# Shaping a nanobody against a nucleotidyltransferase domain

The target is a nucleotidyltransferase domain-containing protein. Its binding site spans a helical face, a neighboring strand and a helix-and-loop patch beyond it.

Target sequence: MGAQRVVLFGSAARGNAGLSSDLDLLVVWDTPLDFLERTVEAYRRLQPRVALDLLVYTPAEMERLAGRPFIQRALEEGKVLYES

Starting nanobody: QVQLQESGGGVVGPGGSLRLACAFSGRGATRDSIAWFRQTPGEERDFVAAISSDSSQISYGDFVEGRFTITRDNAKNTVNLQMNFLKPEDTADYYCAAIRFGEYGRARFYWGQGTQVTVSS

Backbone model:
């Protein structure tokens, strides 16, 4: 997919043995697609085999949200799976 | 918490039509977006169509090429997929999904059980 970055966060990023049950992914994607469109397209491209919590932000949205504690925590614990 | 039940699948000849329905229920389900995906055995899941809670955002997969129409009726708690000009390659299990957006736009997908569509020559 044409994402700039994909970050795994949450329990999977911390290396917990139960990783097969849930994933938390943050996708940064510079796209003109609206919120619903980019979410379903990201899901389609990722082809998850387990339950997935998905955040899909444009770079501008990421900049605006970077100060929020939840987002800071996700980035601090996160593992970059892809970066262009 | 959201519950989904698909219906309307069946067998049809090429060029035929089917109308799938996704009945949704549960706390907050009328605020979820609803999508259809399909899957052929042994293949990856593919996106068919999605509709937002107020029907203001609608999207289709590229292979649809104007043949399918997604509609939503919140008074009846249903989303329908009208499928016209069906081709053998449309044969698949069709699943509806609820997409619940929480804090920060965090999306969670909830899945129905699927309904089989078979287009036979």
């Amino acid at each position: 997919m044409g994402a700039q970055r994909v970050v795994l966060f949450g329990s999977a990023a911390r290396g917990n043995a139960g990783l097969s049950s849930d994933l938390d992914l943050l996708v940064v994607w510079d796209t003109p697609l609206d919120f619903l469109e980019r979410t379903v397209e990201a899901y389609r491209r990722l082809q998850p085999r387990v339950a997935l919590d998905l955040l899909v932000y444009t770079p501008a949205e990421m900049e605006r949200l970077a100060g929020r504690p939840f987002i800071q925590r996700a980035l601090e614990e996160g593992k970059v799976l892809y970066e262009s | 918490q959201v519950q989904l039940q698909e219906s309307g699948g069946g067998v049809v000849g090429p060029g035929g039509s089917l109308r799938l329905a996704c009945a949704f229920s549960g706390r907050g389900a009328t605020r979820d977006s609803i999508a259809w995906f399909r899957q052929t055995p042994g293949e990856e899941r593919d996106f068919v169509a999605a509709i937002s809670s107020d029907s203001s955002q609608i999207s289709y997969g590229d292979f649809v090429e104007g043949r399918f129409t997604i509609t939503r009726d919140n008074a009846k708690n249903t989303v329908n997929l009208q499928m016209n000009f069906l081709k053998p390659e449309d044969t698949a299990d069709y699943y509806c999904a609820a997409i619940r957006f929480g804090e920060y736009g965090r999306a969670r997908f909830y899945w129905g059980q699927g309904t089989q569509v078979t287009v036979s020559s």

Numbering is sequential along each chain, with no antibody scheme. All structures and outcomes here are computed: a structure prediction model judges each interface, and nothing is measured in an assay. Each mutant is compared with the working design, the best one so far.

## CDR3 and its neighbors on the strand and helix

Binder Arg106 forms salt bridges with target Asp24 and Asp53 and touches Leu55 and Phe70. Would skipping arginine 106 to leucine mean missing a better binder?

Prediction: yes, it binds better and becomes the working design. Leu106 gives up the salt bridges and lies against target Asp53, Leu54 and Leu55. A compact hydrophobic side chain probably suits this strand, and avoids the cost of stripping water from a charge.

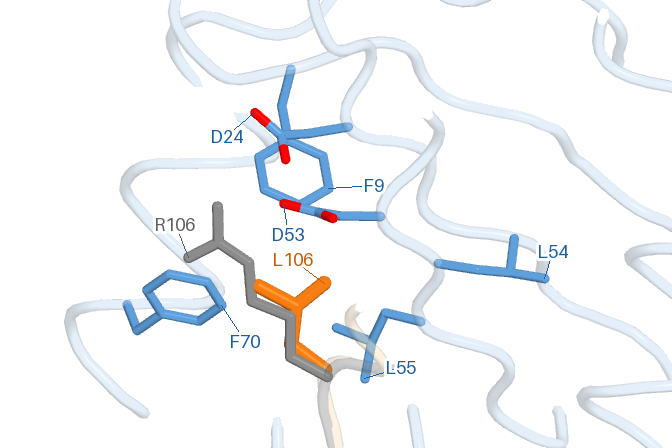
Arginine 106 to leucine near target Asp24, Asp53 and Leu55, with the old side chain gray, the new one orange and target residues blue. These views use one predicted model apiece and draw its polar contacts as dashes; some don't hold up in repeat predictions, and the text doesn't count them.

Binder Ser52 grazes target Leu36, Leu106 lies on the strand, and Phe109 touches target Thr39 and Tyr43. Where does a mutant combining serine 52 to glutamine, leucine 106 to methionine and phenylalanine 109 to valine land?

Prediction: far below the working design. Gln52 meets Leu36 and Met106 reaches target Phe9 and Phe70, but Met106 loses Leu54 and Val109 keeps only Tyr43. Thinner helix coverage may contribute, though no substitution can be singled out.

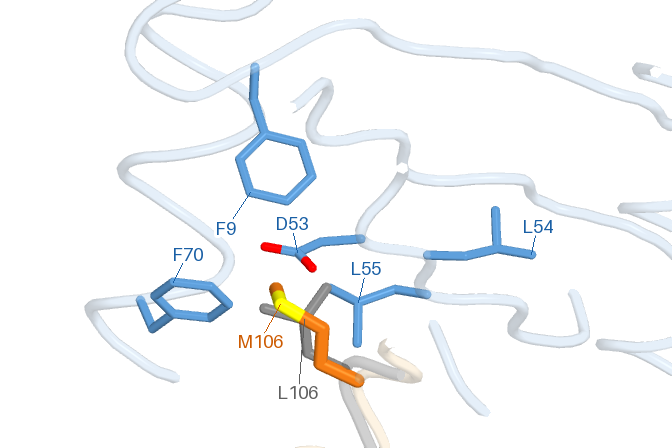
Leucine 106 to methionine among target Phe9, Asp53, Leu54, Leu55 and Phe70.

Binder Phe109 rests against target Thr39 and Tyr43. Does phenylalanine 109 to tryptophan make a better binder?

Prediction: no, a poorer one. Trp109 keeps Tyr43 but trades Thr39 for Val40, which binder Phe37 now also touches. These contacts do not clearly explain the decline.

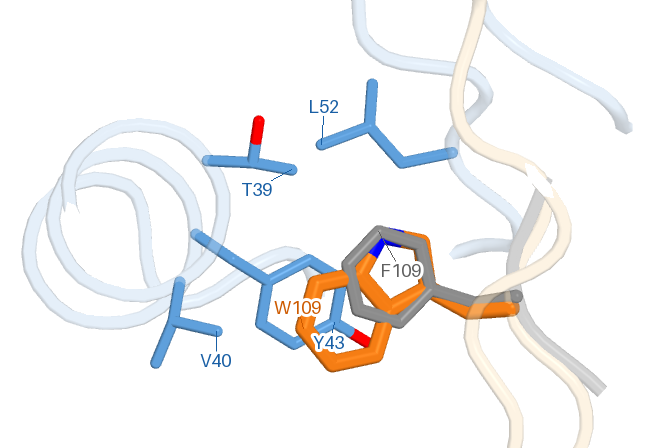
Phenylalanine 109 to tryptophan beside target Thr39, Val40 and Tyr43.

Binder Ile51 and Ile99 skim target Leu36, and Ile99 also skims Val40. Binder Tyr104 touches target Arg68 and Phe70 and makes a backbone hydrogen bond with Tyr57. Would you expect isoleucine 51 to methionine, isoleucine 99 to threonine and tyrosine 104 to glycine together to loosen the hold?

Prediction: yes, greatly. The model cannot place this mutant reliably. Losing the ring at 104 could remove an anchor, but either isoleucine might matter too.

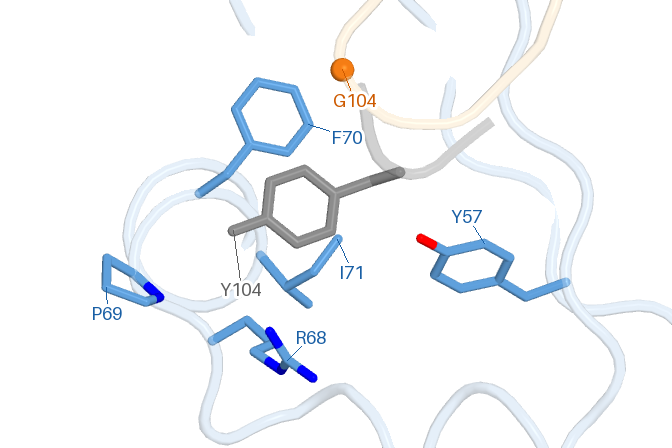
Tyrosine 104 to glycine, overlaid on the earlier pose near target Tyr57, Arg68 and Phe70.

Binder Leu106 contacts target Asp53, Leu54 and Leu55. Can leucine 106 to tryptophan out-bind the working design?

Prediction: no, it falls short. Trp106 adds target Phe9, Asp24, Leu25 and Phe70, while binder Tyr104 loses Arg68. The bulky ring may displace the loop, so touching more need not mean fitting better.

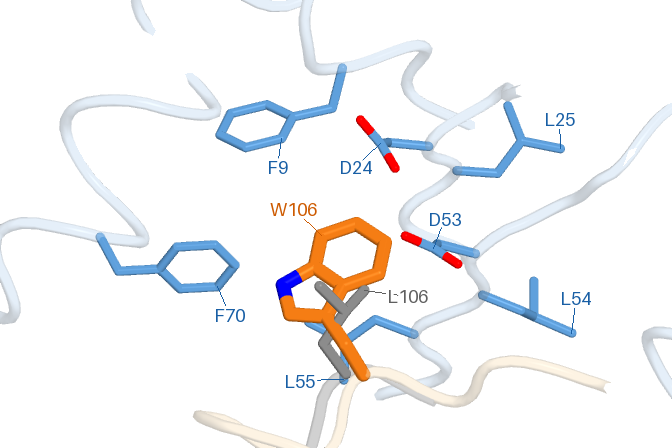
Leucine 106 to tryptophan among target Phe9, Asp24, Leu55 and Phe70.

## The CDR3 tip, from the Phe70 patch to the helix

Binder Tyr104 leans on target Arg68 and Phe70. Would dropping tyrosine 104 to phenylalanine from the panel cost us a better binder?

Prediction: no, it binds about the same, and tyrosine stays. Phe104 keeps both contacts and the backbone hydrogen bond with target Tyr57, suggesting that the hydroxyl contributes little.

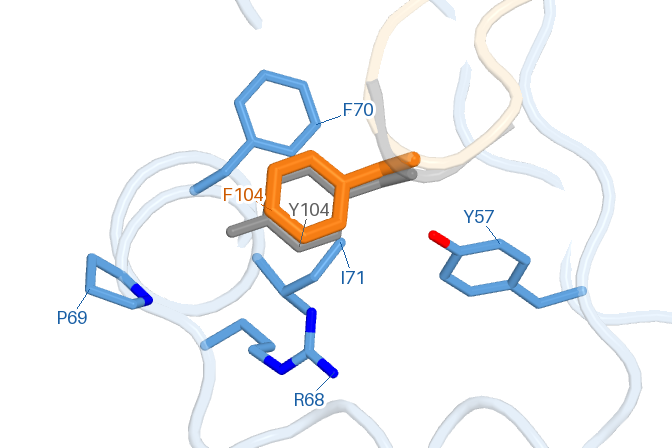
Tyrosine 104 to phenylalanine near target Tyr57, Arg68 and Phe70.

Binder Tyr104 still has its ring against target Arg68 and Phe70. Where does tyrosine 104 to methionine land relative to the working design?

Prediction: above it, so Met104 is carried forward. It keeps the old contacts and adds target Leu65 and Ile71. Binder Glu103 now touches target Phe70, and binder Ser59 hydrogen-bonds to target Glu37. A flexible hydrophobic chain probably settles into this patch better than a rigid ring.

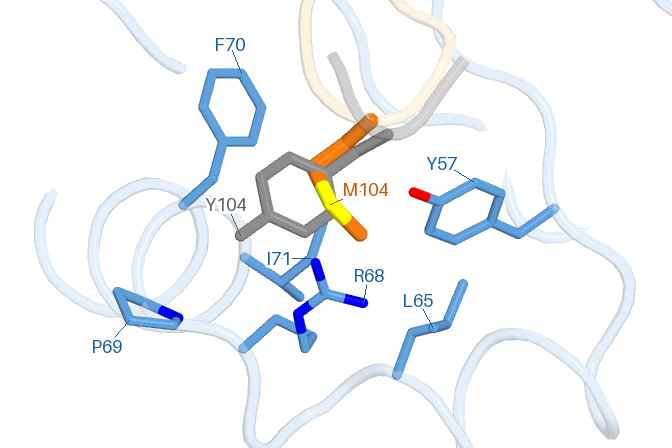
Tyrosine 104 to methionine among target Leu65, Arg68, Phe70 and Ile71.

Binder Ala107 pairs with target Leu54 through a backbone hydrogen bond. Is the alanine 107 to serine version the better binder?

Prediction: no, it is poorer. Ser107 keeps the pairing and adds a side-chain hydrogen bond to Leu54's backbone, while binder Ser59 loses its bond to target Glu37. In this setting, the new bond may not repay the cost of burying a hydroxyl.

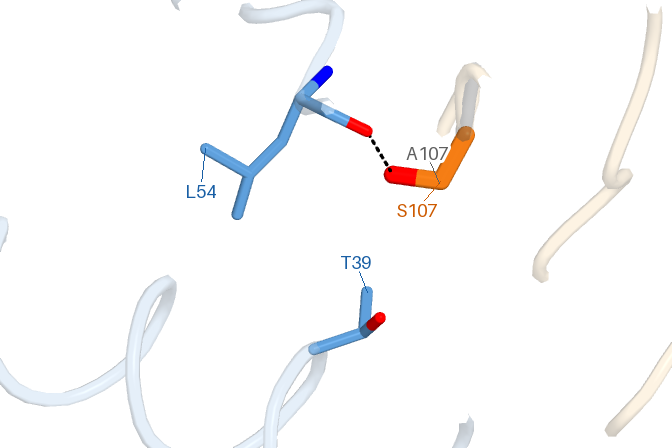
Alanine 107 to serine beside target Thr39 and Leu54.

Binder Gly105 only brushes target Phe35, Leu54 and Leu55. Would you expect glycine 105 to asparagine to loosen the hold?

Prediction: no, it is about unchanged, and glycine stays. Asn105 rests on Phe35, so there seems to be room for a modest side chain. The Ser59 bond disappears here too, which weakens it as an explanation for the previous result.

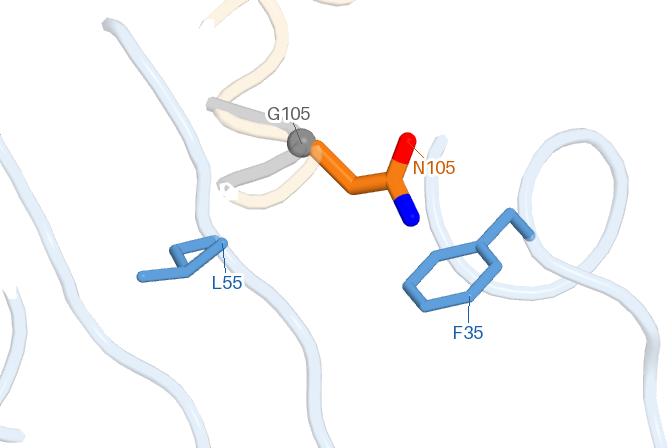
Glycine 105 to asparagine near target Phe35 and Leu55.

Binder Phe101 covers target Phe35, Leu36 and Thr39, Ala107 pairs with target Leu54, and Phe109 touches target Thr39 and Tyr43. Can phenylalanine 101 to tryptophan, alanine 107 to serine and phenylalanine 109 to tryptophan together out-bind the working design?

Prediction: yes, and all three are carried forward. Trp101 keeps the same partners, Ser107 adds its bond to Leu54, and Trp109 sits on Val40 and Tyr43. The latter two each fared worse alone in earlier designs. Trp101 may outweigh them by covering the helix more fully, or the three may cooperate; no mutant isolates it.

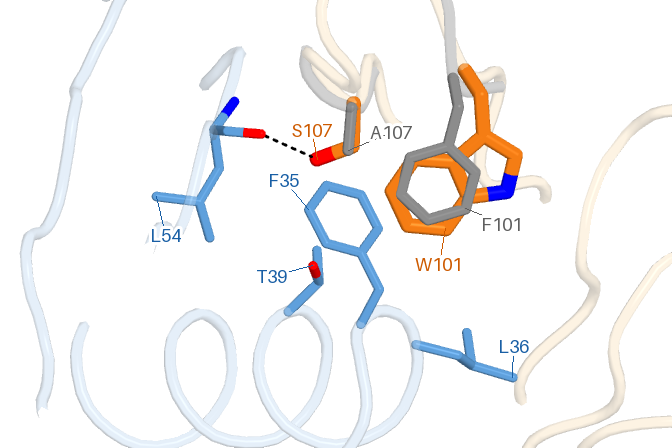
Phenylalanine 101 to tryptophan and alanine 107 to serine, with target Phe35, Leu36, Thr39 and Leu54.

## Around Leu36 and along CDR3

Binder Ser33, in CDR1, now only skims target Leu36. Would leaving out serine 33 to phenylalanine mean missing a better binder?

Prediction: no, binding declines sharply. Phe33 reaches Leu36, but binder Ala50 and Gln57 lose it, and binder Phe47 loses target Arg44. The ring probably wedges the surfaces apart.

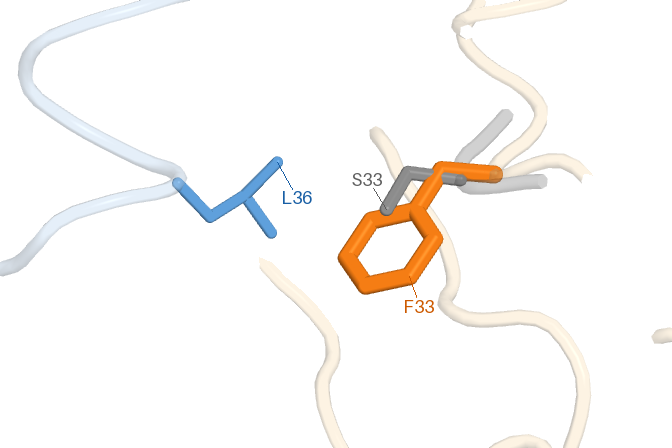
Serine 33 to phenylalanine beside target Leu36.

Binder Gln57 touches target Leu36, Met104 fills the Phe70 patch, and Trp109 rests on target Val40 and Tyr43. Where does a mutant with glutamine 57 to asparagine, methionine 104 to tyrosine and tryptophan 109 to phenylalanine land?

Prediction: far below the working design. Asn57 merely brushes target Asp34 and Leu36, Tyr104 loses Leu65 and Ile71, and Phe109 regains Thr39. Giving up methionine plausibly contributes, given the earlier comparison at 104, but the effects are entangled.

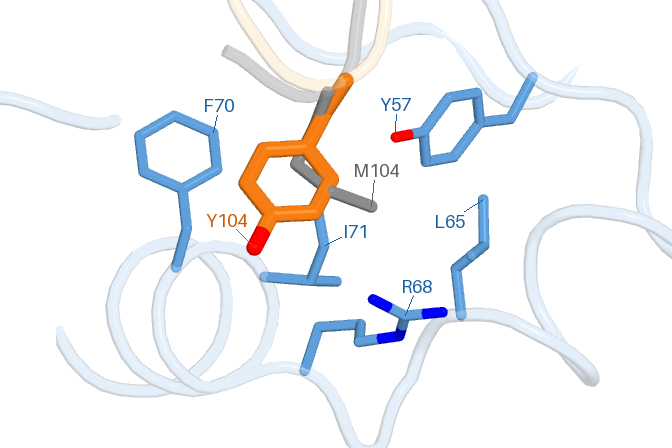
Methionine 104 to tyrosine among target Leu65, Arg68, Phe70 and Ile71.

Binder Gln57, in CDR2, lies against target Leu36. Does glutamine 57 to asparagine alone make a better binder?

Prediction: no, they are on par, and glutamine stays. Asn57 keeps Leu36 and hydrogen-bonds to target Asp34, while binder Ser59 loses target Glu37. Either amide seems acceptable, which points to the other substitutions, or their combination, behind the previous decline.

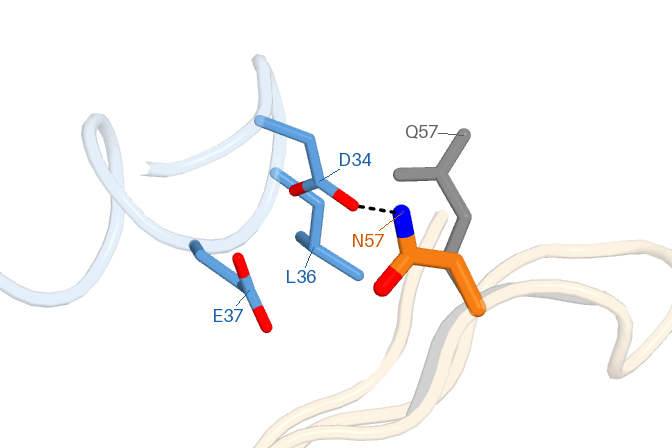
Glutamine 57 to asparagine near target Asp34, Leu36 and Glu37.

Binder Ser33 and Ile99 graze target Leu36, Ile99 also grazes Val40, and binder Ser59 touches target Glu37. Would you expect serine 33 to aspartate, serine 59 to leucine and isoleucine 99 to threonine together to loosen the hold?

Prediction: yes, severely, and no dependable complex emerges. Aspartate could be a poor neighbor for the nonpolar Leu36, and leucine for the charged Glu37. Thr99 also appeared in the earlier mutant that could not be placed, making it a suspect, though it is never tested alone.

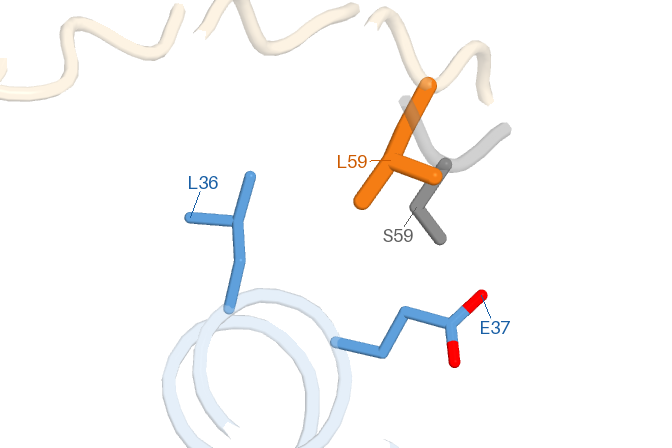
Serine 59 to leucine near target Leu36 and Glu37.

Binder Ser107 hydrogen-bonds to target Leu54 through both backbone and side chain. Can serine 107 to glycine out-bind the working design?

Prediction: no, it falls far short, and the model finds no trustworthy arrangement. Alanine also supports the backbone pairing, so the missing hydroxyl is probably not the whole story. Glycine may leave this stretch too flexible to register against the strand.

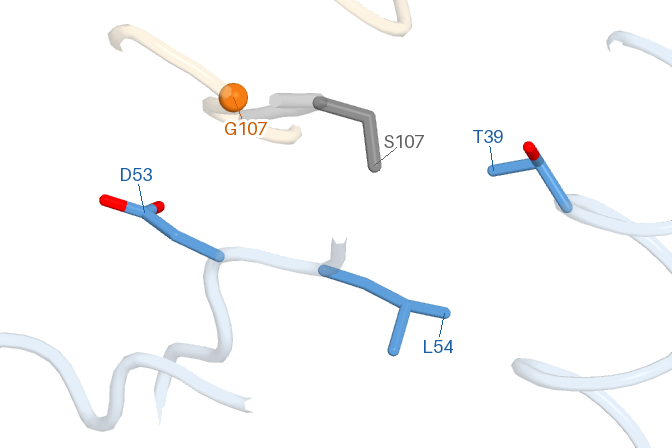
Serine 107 to glycine, overlaid on the earlier pose near target Thr39, Asp53 and Leu54.

Binder Gly105 sits lightly against target Phe35, Leu54 and Leu55. Would passing over glycine 105 to arginine cost us a better binder?

Prediction: no, binding declines. Arg105 touches Phe35, as asparagine did, and finds no salt bridge. A long, charged side chain probably suits these nonpolar surroundings less well.

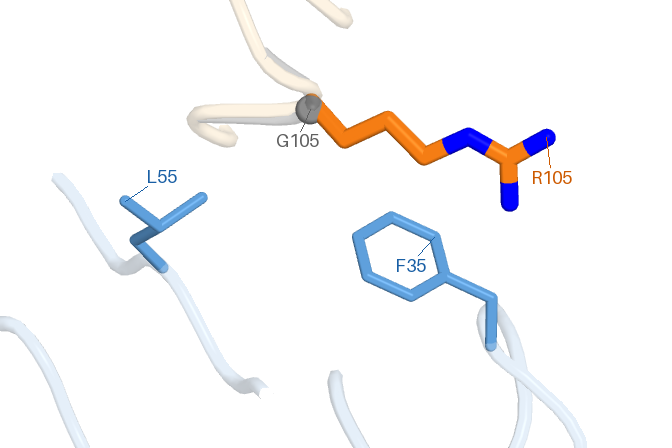
Glycine 105 to arginine near target Phe35 and Leu55.

Binder Met104 fills the Phe70 patch, while Leu106 and Ser107 hold the target strand around Leu54. Where does a mutant with methionine 104 to tyrosine, leucine 106 to arginine and serine 107 to alanine land?

Prediction: far below the working design. Tyr104 loses target Ile71, Arg106 loses Leu54 without recovering its salt bridges, and Ala107 keeps only the backbone bond. This agrees with the single substitutions at 104 and 106, though it cannot apportion the loss.

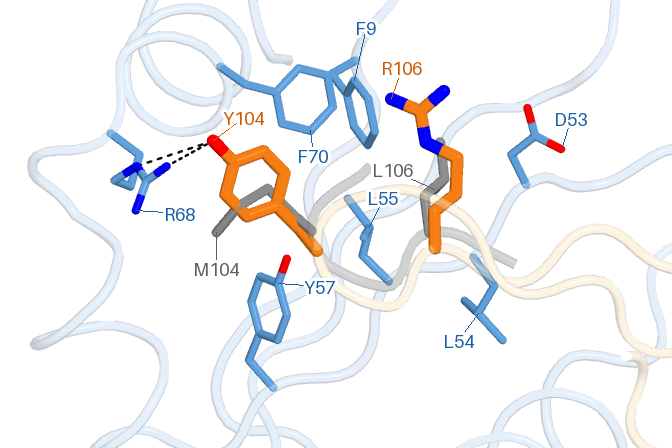
Methionine 104 to tyrosine and leucine 106 to arginine, with target Asp53, Leu54, Leu55, Arg68 and Phe70.

## The whole interface

The best design carries Trp101, Met104, Leu106, Ser107 and Trp109, all in CDR3. It is predicted to bind far better than the starting nanobody, with a confidently modelled interface.

Final nanobody: QVQLQESGGGVVGPGGSLRLACAFSGRGATRDSIAWFRQTPGEERDFVAAISSDSSQISYGDFVEGRFTITRDNAKNTVNLQMNFLKPEDTADYYCAAIRWGEMGLSRWYWGQGTQVTVSS

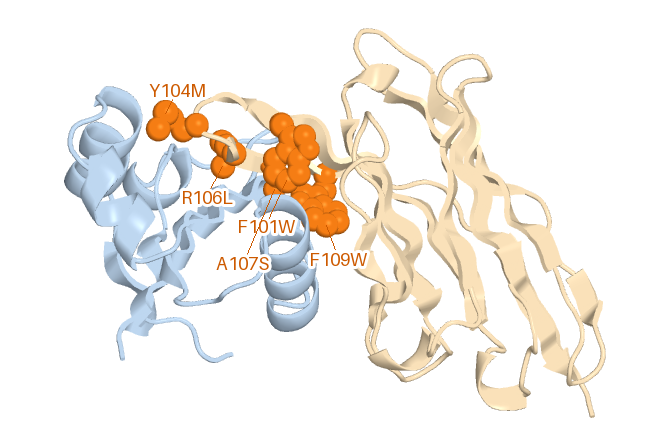
The final complex, with the target pale blue, the binder pale orange and side chains that differ from the start as orange spheres.

The predictions favor a CDR3 that combines backbone hydrogen bonds to target Leu54 and Tyr57 with well-fitted hydrophobic side chains. Binder position 104 does best with flexible methionine against target Leu65, Phe70 and Ile71. Position 106 prefers leucine to arginine or tryptophan, despite the acidic residues nearby. Position 107 takes a small side chain, alanine or serine.

Aromatics at binder 101 and 109 cover the target helix from Phe35 to Tyr43, with Trp101, Ser107 and Trp109 favored only as a set. Binder Phe37, Phe47 and Trp111 extend that coverage, and binder Arg108 keeps a salt bridge with target Asp53, though none of these is varied.

The predictions argue against a bulky ring at binder 33, arginine at 105 and glycine at 107, and suggest caution with threonine at 99. Above all, they favor side chains that fit without displacing their neighbors.